Client: The target is the ubiquitin-like domain-containing protein from Emiliania huxleyi: MADEAKPEVNKINVRVKNQGGEEIHFALKSTTKLSKMMQAYADRQGQPVDSFRFVFDGERLNPDHTVDDAGLEDQDSIDAFQEQVGGHADKERAAPSFGK

My starting antibody Fv, numbered sequentially along each chain, is: VH: QVQLVQSGAEVKKPGASVKVSCKASGYTFTVFDLHWVRQAPGQGLEWMGTIDPEDGKTNYAQKFQGRVSMTRDTSTSTVYMELSSLRYEDTAVYYCARGFFLSDYRYEGDSDVNKAYWGQGTLVTVSS VL: QSVLTQPASVSGSPGQSITISCTGTSSNIGGYNYVSWYQQHPGKAPKLMIYEVSKRPSGVSSRFSGSKSGNTASLTISGLQAEDEADYYCFSETSDDTGVFGGGTKLTVL

Predicted structure:
């Protein structure tokens, strides 16, 4: 029987994009909780984490899930949306994908 | 600025326990795992274990299983390492550290998430 | 639990290059790209020099580089300076989400 070897690559790169086109890239383990990525993104933006919605494949990500639970793979893109107070179209915004 | 400030030096007798604290500041406490590493006089570095401050989950080096307990208090942003059944060989400087493992995520670019931070160390002396 | 094997000491002259090896197994260095290197001067906490095999944190001189091949990671220090005289430790994650340090290498700059 062939040996069960561990993979050589243990992290994946995930991109978090905002509507302004800014990207932040994260190297995440499959077992990393999404709450950690979300909080790190918010900290970098200088904003509370609960002011953001994180969307992958049209679905809002659950902060209690891991990278694996969310089905994230290398080079996947997550869209980050923040509540807007200045734009007329900021209410009831659907969770669009900025692309992958 | 990220800081890890540890409790002061301890002198203990064999068979006793010691509890070392590490207070974190300058970052969101729950985002990064904290690790404990020790160094006996004239010896190398030895990894002891890790704690996730978000939920308190720990993972210990096999050598310390059954003797080490790591806990945290989120209200004070403090982690604790307790080592029981102390022996003379446990005399060492004990460090807490951040940015050690891949559970400490990384991102592109120069930032504090890609850095390691160490406490100042706590000397624990086990003598009769 | 596994100890990564490093030479006990290495030496070089100012301006030369040296390489410090760190040999483990497929359960650590061979199986993962999560090798780091720490520099420690006497009486001080260790300083991270290299992470993820070959990456440098900001503030670390480009004279420091890292690589691996199979189960062996290497730290190379080019253009040796007196300040490089220190102990150097490799560290690797393991398959069970624990970590292990090498035994350390004393670098002497002659």
């Amino acid at each position: 029987m062939a040996d069960e070897a561990k993979p050589e690559v243990n992290k994946i790169n995930v991109r978090v994009k905002n509507q302004g086109g800014e990207e932040i890239h994260f190297a995440l383990k499959s077992t990393t909780k999404l709450s950690k990525m979300m909080q790190a993104y918010a900290d970098r933006q200088g904003q509370p984490v609960d002011s953001f919605r994180f969307v992958f494949d049209g679905e809002r990500l659950n902060p209690d899930h891991t990278v694996d639970d969310a089905g994230l793979e290398d080079q996947d893109s997550i869209d980050a949306f923040q509540e807007q107070v200045g734009g007329h179209a900021d209410k009831e915004r659907a969770a669009p994908s900025f692309g992958k | 600025q990220v800081q890890l400030v540890q409790s002061g030096a301890e002198v203990k007798k064999p068979g006793a326990s010691v509890k070392v604290s590490c207070k974190a500041s300058g970052y969101t406490f729950t985002v990064f795992d904290l690790h404990w590493v020790r160094q006996a006089p004239g010896q190398g570095l030895e990894w002891m274990g890790t704690i996730d401050p978000e939920d308190g989950k720990t993972n210990y080096a096999q050598k310390f299983q059954g003797r080490v307990s790591m806990t945290r208090d989120t209200s004070t942003s403090t982690v604790y390492m307790e080592l029981s059944s102390l022996r003379y060989e446990d005399t060492a400087v004990y460090y807490c550290a951040r940015g050690f493992f891949l559970s400490d995520y990384r991102y592109e670019g120069d930032s504090d998430v890609n850095k390691a931070y160490w406490g100042q160390g706590t000397l624990v002396t086990v003598s009769s | 639990q596994s100890v990564l094997t490093q030479p006990a000491s290495v030496s070089g002259s100012p301006g030369q290059s040296i390489t410090i090896s760190c040999t483990g197994t497929s359960s650590n260095i061979g199986g993962y790209n999560y090798v780091s290197w720490y520099q420690q001067h006497p009486g001080k906490a260790p300083k991270l020099m290299i992470y993820e095999v070959s990456k440098r944190p900001s503030g670390v001189s480009s004279r420091f580089s890292g690589s691996k091949s199979g189960n062996t990671a290497s730290l190379t220090i080019s253009g040796l300076q007196a300040e490089d005289e220190a102990d150097y430790y490799c560290f690797s994650e393991t398959s069970d989400d624990t970590g292990v340090f090498g035994g350390g290498t004393k670098l002497t700059v002659l």

Consultant: All structures and binding changes here are predictions, not measurements.

Client: The first step is VH T28I/V31S/E54R/S103G. On the target, T28 and V31 rest against Q39, T28 hydrogen-bonds to D43, E54 pairs with K33 and K36 and bonds to S35, and S103 grazes K29. Is this likely to harm binding?

Consultant: Yes, likely very harmful, so the start remains the baseline. No reliable pose emerges. Arginine facing two target lysines is a plausible cause, though any of the mutations could contribute.

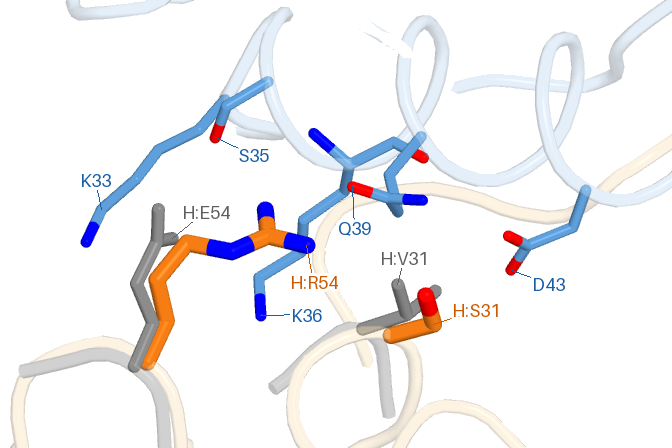
VH E54R/V31S near target K33, S35, K36, Q39 and D43, with old side chains gray, new ones orange and target residues blue. Throughout, dashed lines are the polar contacts of just the one model drawn; the description keeps to bonds found in a majority of the models.

Client: VL Y32 skims target N10, while VL Y34 bonds to the N10 backbone and lies against N10 and K11. Gain, loss or no change from VL Y32Q/Y34F?

Consultant: Essentially no predicted change, and the baseline stays. VL Q32 brushes target V9, and VL F34 contacts V9, K11 and K29. The tyrosine's hydrogen bond seems dispensable.

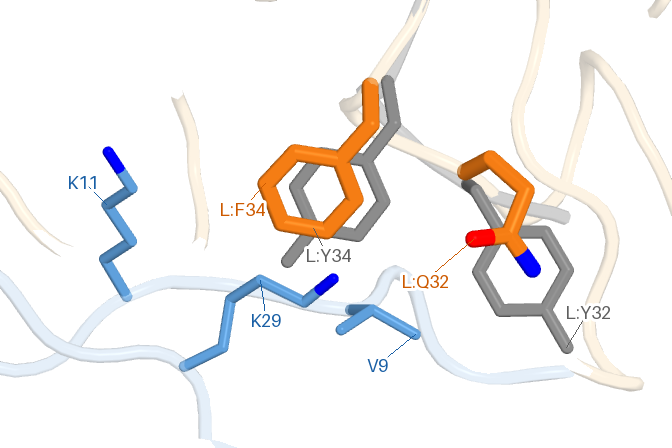
VL Y34F/Y32Q with target V9, K11 and K29.

Client: Next is VH E54D/L102I with VL Y34R/E52Y. Besides the VH E54 and VL Y34 contacts already described, VH L102 grazes target K11 and K29, and VL E52 forms a salt bridge with K11. True or false: this would cost binding.

Consultant: True, a large loss is predicted, with no dependable pose. Removing an acid and adding an arginine near target K11 may be unfavourable, but the mutations aren't tested separately.

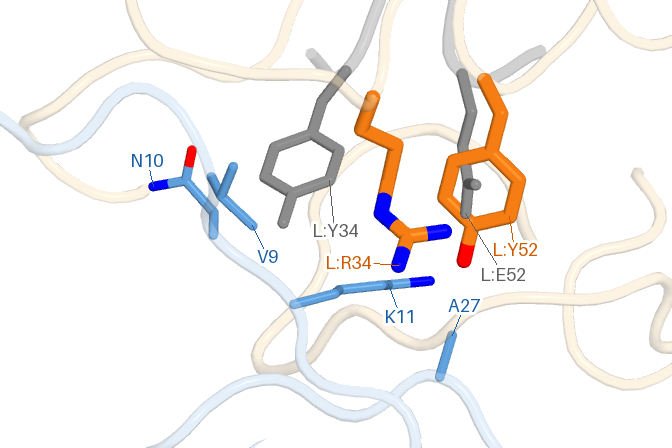
VL Y34R/E52Y with target V9, N10, K11 and A27.

Client: In CDR-H3, VH S103 just reaches target K29, and VH Y107 lies on I24, F26 and R44, hydrogen-bonding to the last. How does VH S103N/Y107E change binding?

Consultant: It boosts predicted binding and becomes the baseline. VH E107 forms a salt bridge with target R44, while VH N103 has no lasting contact and VH E54 loses its bridge to K33. The new charge pair may help, though it isn't isolated.

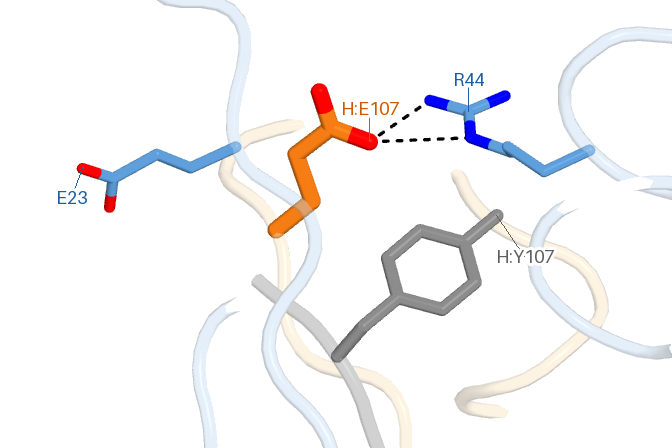
VH Y107E with target E23 and R44.

Client: VH F101 and L102 both brush target K11, and L102 also brushes K29. Would ordering VH F101Y/L102R give me a better binder?

Consultant: No, a worse one is predicted. VH Y101 makes no stable contact, and VH R102 sits near target K29. Repulsion there may outweigh gains elsewhere, including the restored bridge from VH E54 to target K33.

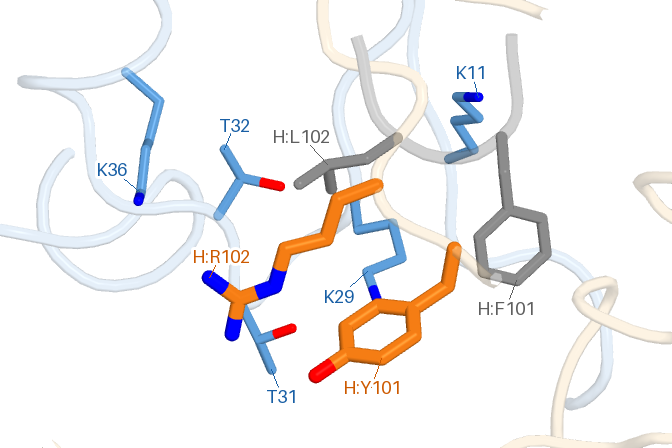
VH L102R/F101Y with target K11, K29, T31, T32 and K36.

Client: VH L102 has those same light contacts, and VH Y105 has no steady ones in this baseline. Characterise the effect of VH L102V/Y105Q.

Consultant: Unfavourable: modelled binding suffers. The binder shifts, both new residues only skim the target strand around H25, and VH T30 loses its backbone hydrogen bond to target K36. New contacts from VH F101 and S111 apparently don't compensate.

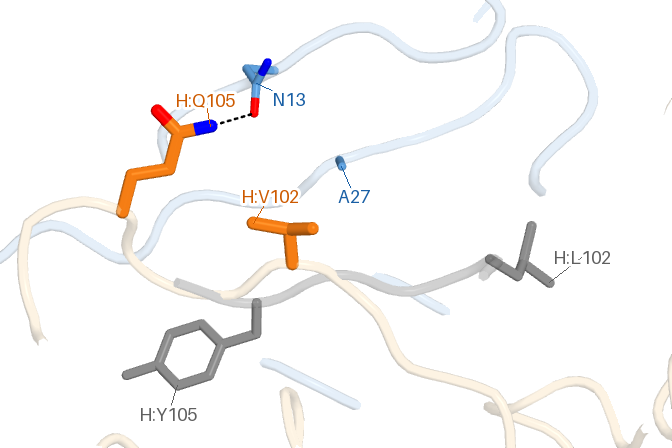
VH Y105Q/L102V with target N13 and A27.

Client: VH R106 rests on target A27, next to the unengaged VH Y105. Is VH Y105E/R106H likely to be harmful?

Consultant: Yes, likely harmful. VH E105 finds no partner, and VH H106 merely grazes target R44. Losing the A27 contact may matter, or the tyrosine may help shape the loop.

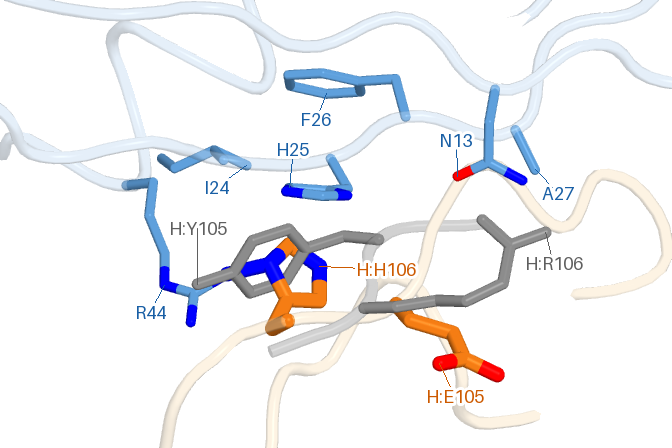
VH Y105E/R106H with target N13, I24, H25, F26, A27 and R44.

Client: VH D104 lightly touches target K11, and VH E107 pairs with R44. Gain, loss or no change from VH D104T/E107L?

Consultant: No real change is computed, so the baseline holds. VH T104 makes backbone hydrogen bonds with target K29 and T32, and VH L107 settles on F26. These may offset the lost salt bridge, which suggests position 107 needn't be acidic.

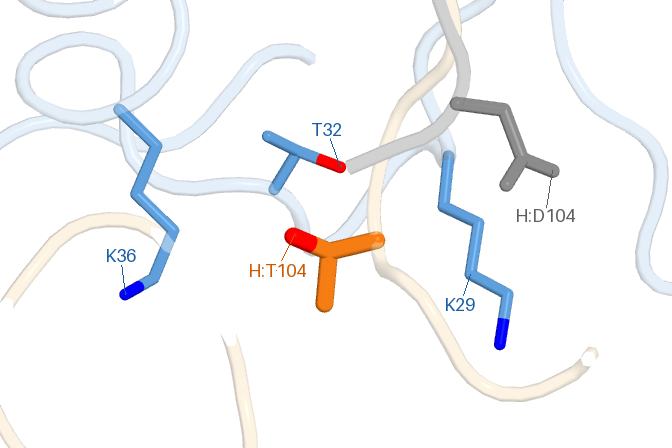
VH D104T with target K29, T32 and K36.

Client: VH V31 sits against target Q39, and VH R106 against A27. True or false: VH V31P/R106Q would cost binding.

Consultant: True, predicted binding falls sharply. VH Q106 bonds backbone to backbone with target A27, but VH P31 only grazes K36, and VH T30 loses its bond to that lysine. Proline may distort CDR-H1, though the glutamine could share the blame.

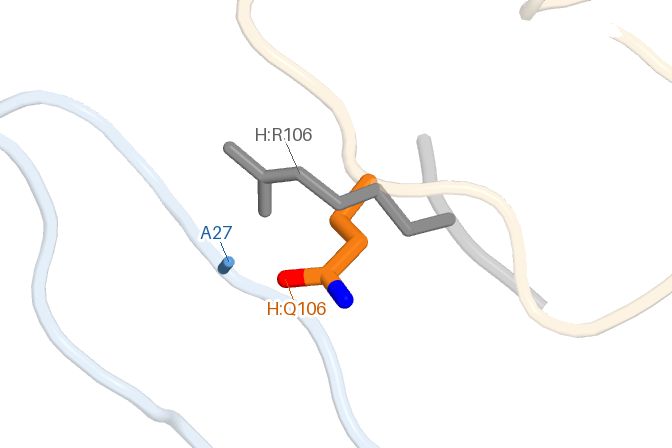
VH R106Q with target A27.

Client: VH D52 forms a salt bridge with target K36, while VH Y105 still lacks a steady partner. Briefly, what does VH D52Y/Y105N do?

Consultant: It severely erodes predicted binding, leaving no trustworthy pose. A bulky ring replacing the lysine's acidic partner is one likely cause. Also, all three variants replacing VH Y105 fare worse, although each carries another mutation.

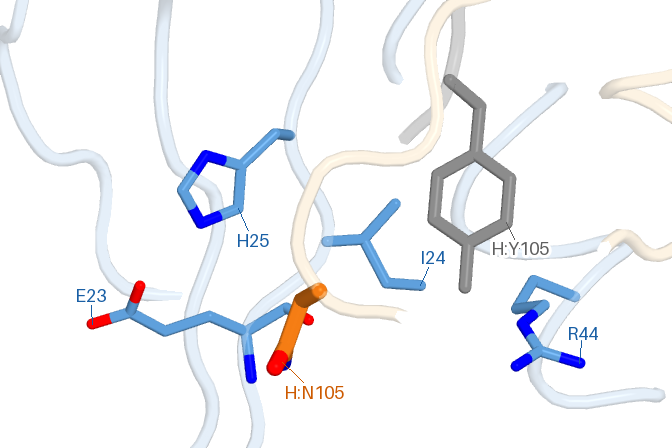
VH Y105N with target E23, I24, H25 and R44.

Client: Take VH V31 on target Q39 and VH R106 on A27 again. Would ordering VH V31I/R106I give me a better binder?

Consultant: Yes, a better one by prediction, and it becomes the baseline. The pose moves: VH I31 covers target Q39 and A40, VH I106 meets L28, and VH E54 regains K33. Branched hydrophobic side chains seem to suit this helix and strand better than the proline, histidine and glutamine tried earlier.

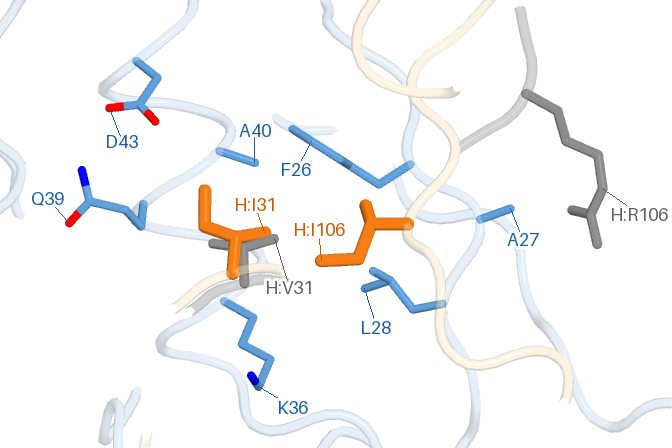
VH R106I/V31I with target F26, A27, L28, K36, Q39, A40 and D43.

Client: Neither VH D104 nor VH V113 now holds a contact with the target. Characterise the effect of VH D104L/V113F.

Consultant: Favourable: modelled binding improves, and both are carried forward. In another shift of pose, VH L104 nestles against target F26, L28 and K36, and VH F113 covers A40. VH L102 and N103 add backbone hydrogen bonds. Burying the greasy surface between the target's strand and helix probably helps.

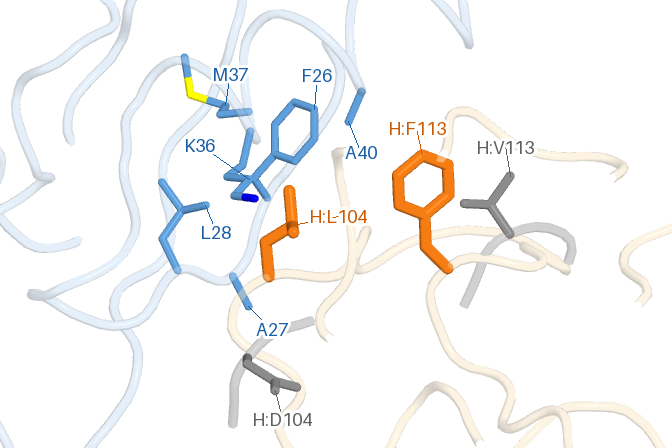
VH D104L/V113F with target F26, A27, L28, K36, M37 and A40.

Client: VH N103 now hydrogen-bonds with target K29 and T32, largely through backbone, and VH I106 lies on I24, F26 and R44. Is VH N103Q/I106D likely to be harmful?

Consultant: Yes, likely harmful. VH Q103 loses those bonds and only brushes its neighbours, while VH D106 pairs with target R44. That salt bridge seems a poor exchange for the hydrogen bonds and nonpolar packing.

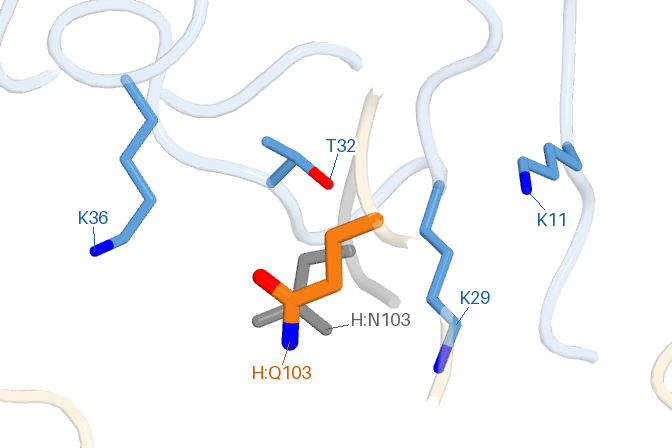
VH N103Q with target K11, K29, T32 and K36.

Client: VL N33 skims target N10, and VL E93 makes a salt bridge with K29. Gain, loss or no change from VL N33S/E93L?

Consultant: A predicted loss. Neither new residue keeps a contact, and VL Y34 loses its bond to target N10. Taking an acidic partner away from target K29 is the likeliest explanation.

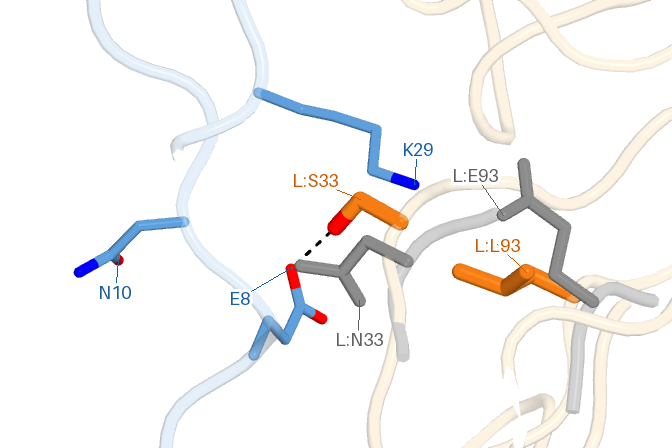
VL N33S/E93L with target E8, N10 and K29.

Client: Now VH F100L/L102N with VL I29V/Y34I. VH F100 and VL I29 have no steady target contacts. VH L102 has a backbone hydrogen bond to target K11, and VL Y34 bonds to N10 and leans on N10 and K29. True or false: this would cost binding.

Consultant: False; it is predicted to gain binding and becomes the baseline. VH N102 and VL I34 touch the target only lightly, and the other two stay out of contact. Elsewhere, VL E93 gains a salt bridge to target K11, and VL D97 one to K29. Smaller side chains may let those acids approach, but no single mutation can be credited.

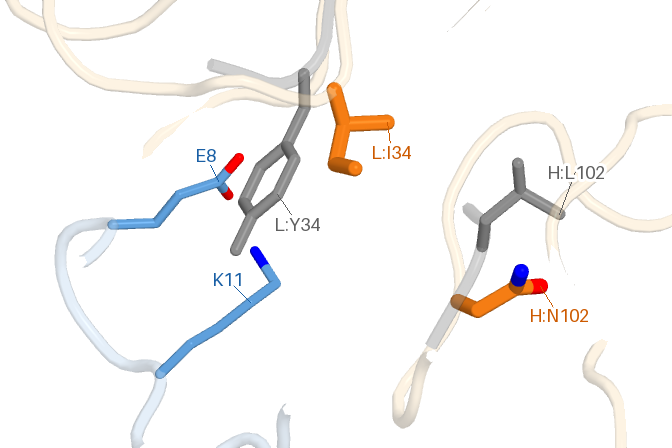
VL Y34I and VH L102N with target E8 and K11.

Client: Consider VH T28K/N103T/F113L with VL N33R. On the target, VH T28 contacts Q39 and bonds to D43, VH N103 holds K29 and T32, and VH F113 covers A40. VL N33 has no steady contact. How does binding change?

Consultant: Predicted binding erodes badly. VH T103 and L113 preserve the old contacts, and VL R33 grazes target E8, but VH K28 keeps Q39 without the D43 bond. Salt bridges from VH E108 to target R44 and VL E93 to K11 also disappear. Extra positive charge may sit poorly against this lysine-rich face.

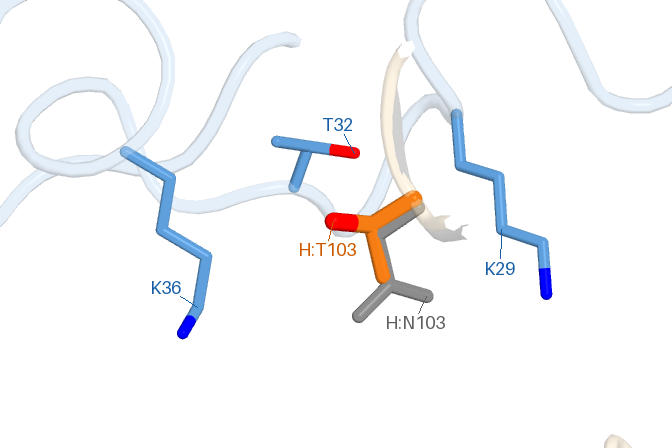
VH N103T with target K29, T32 and K36.

Client: Which design comes out best overall?

Consultant: The current baseline, with VH V31I/F100L/L102N/S103N/D104L/R106I/Y107E/V113F and VL I29V/Y34I. It is predicted to bind far better than the start, with a confidently modelled interface.

Its sequence is: VH: QVQLVQSGAEVKKPGASVKVSCKASGYTFTIFDLHWVRQAPGQGLEWMGTIDPEDGKTNYAQKFQGRVSMTRDTSTSTVYMELSSLRYEDTAVYYCARGLFNNLYIEEGDSDFNKAYWGQGTLVTVSS VL: QSVLTQPASVSGSPGQSITISCTGTSSNVGGYNIVSWYQQHPGKAPKLMIYEVSKRPSGVSSRFSGSKSGNTASLTISGLQAEDEADYYCFSETSDDTGVFGGGTKLTVL

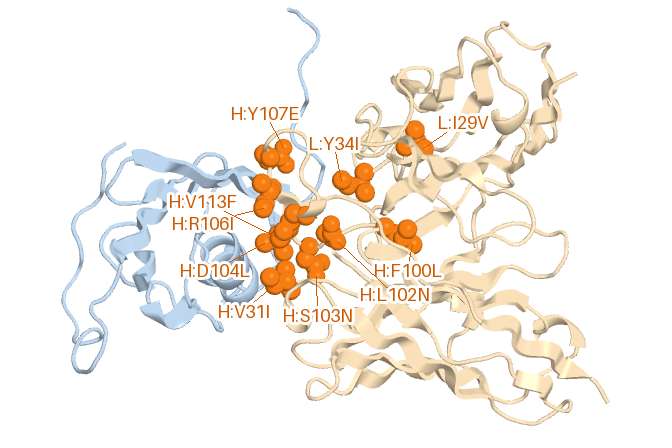
The final complex, with the target pale blue, the binder pale orange and side chains that differ from the start as orange spheres.

Client: What does this target want from a binder?

Consultant: The predictions favor a hydrophobic centre ringed by acids. VH L104 and I106 cover the patch around target F26, with L104 reaching L28 and M37, while VH I31 and F113 cover A40. VH N103, Y105 and E107 make backbone bonds to target K29, A27 and H25, so loop shape probably matters there as well as side-chain chemistry.

Around that centre, VH D52 and E54 pair with target K36, VH D55 with K33, and VH E108 with R44. VL E93 and D97 meet target K29, and E93 also meets K11. Small polar VH T28 and T30 bond to target D43 and K36.

The models argue against removing acids that face the lysines, adding positive charge nearby, or putting proline at VH 31 or aspartate at VH 106. VH 107 and VL 34 look more tolerant. Since every step combines mutations, these preferences remain inferences.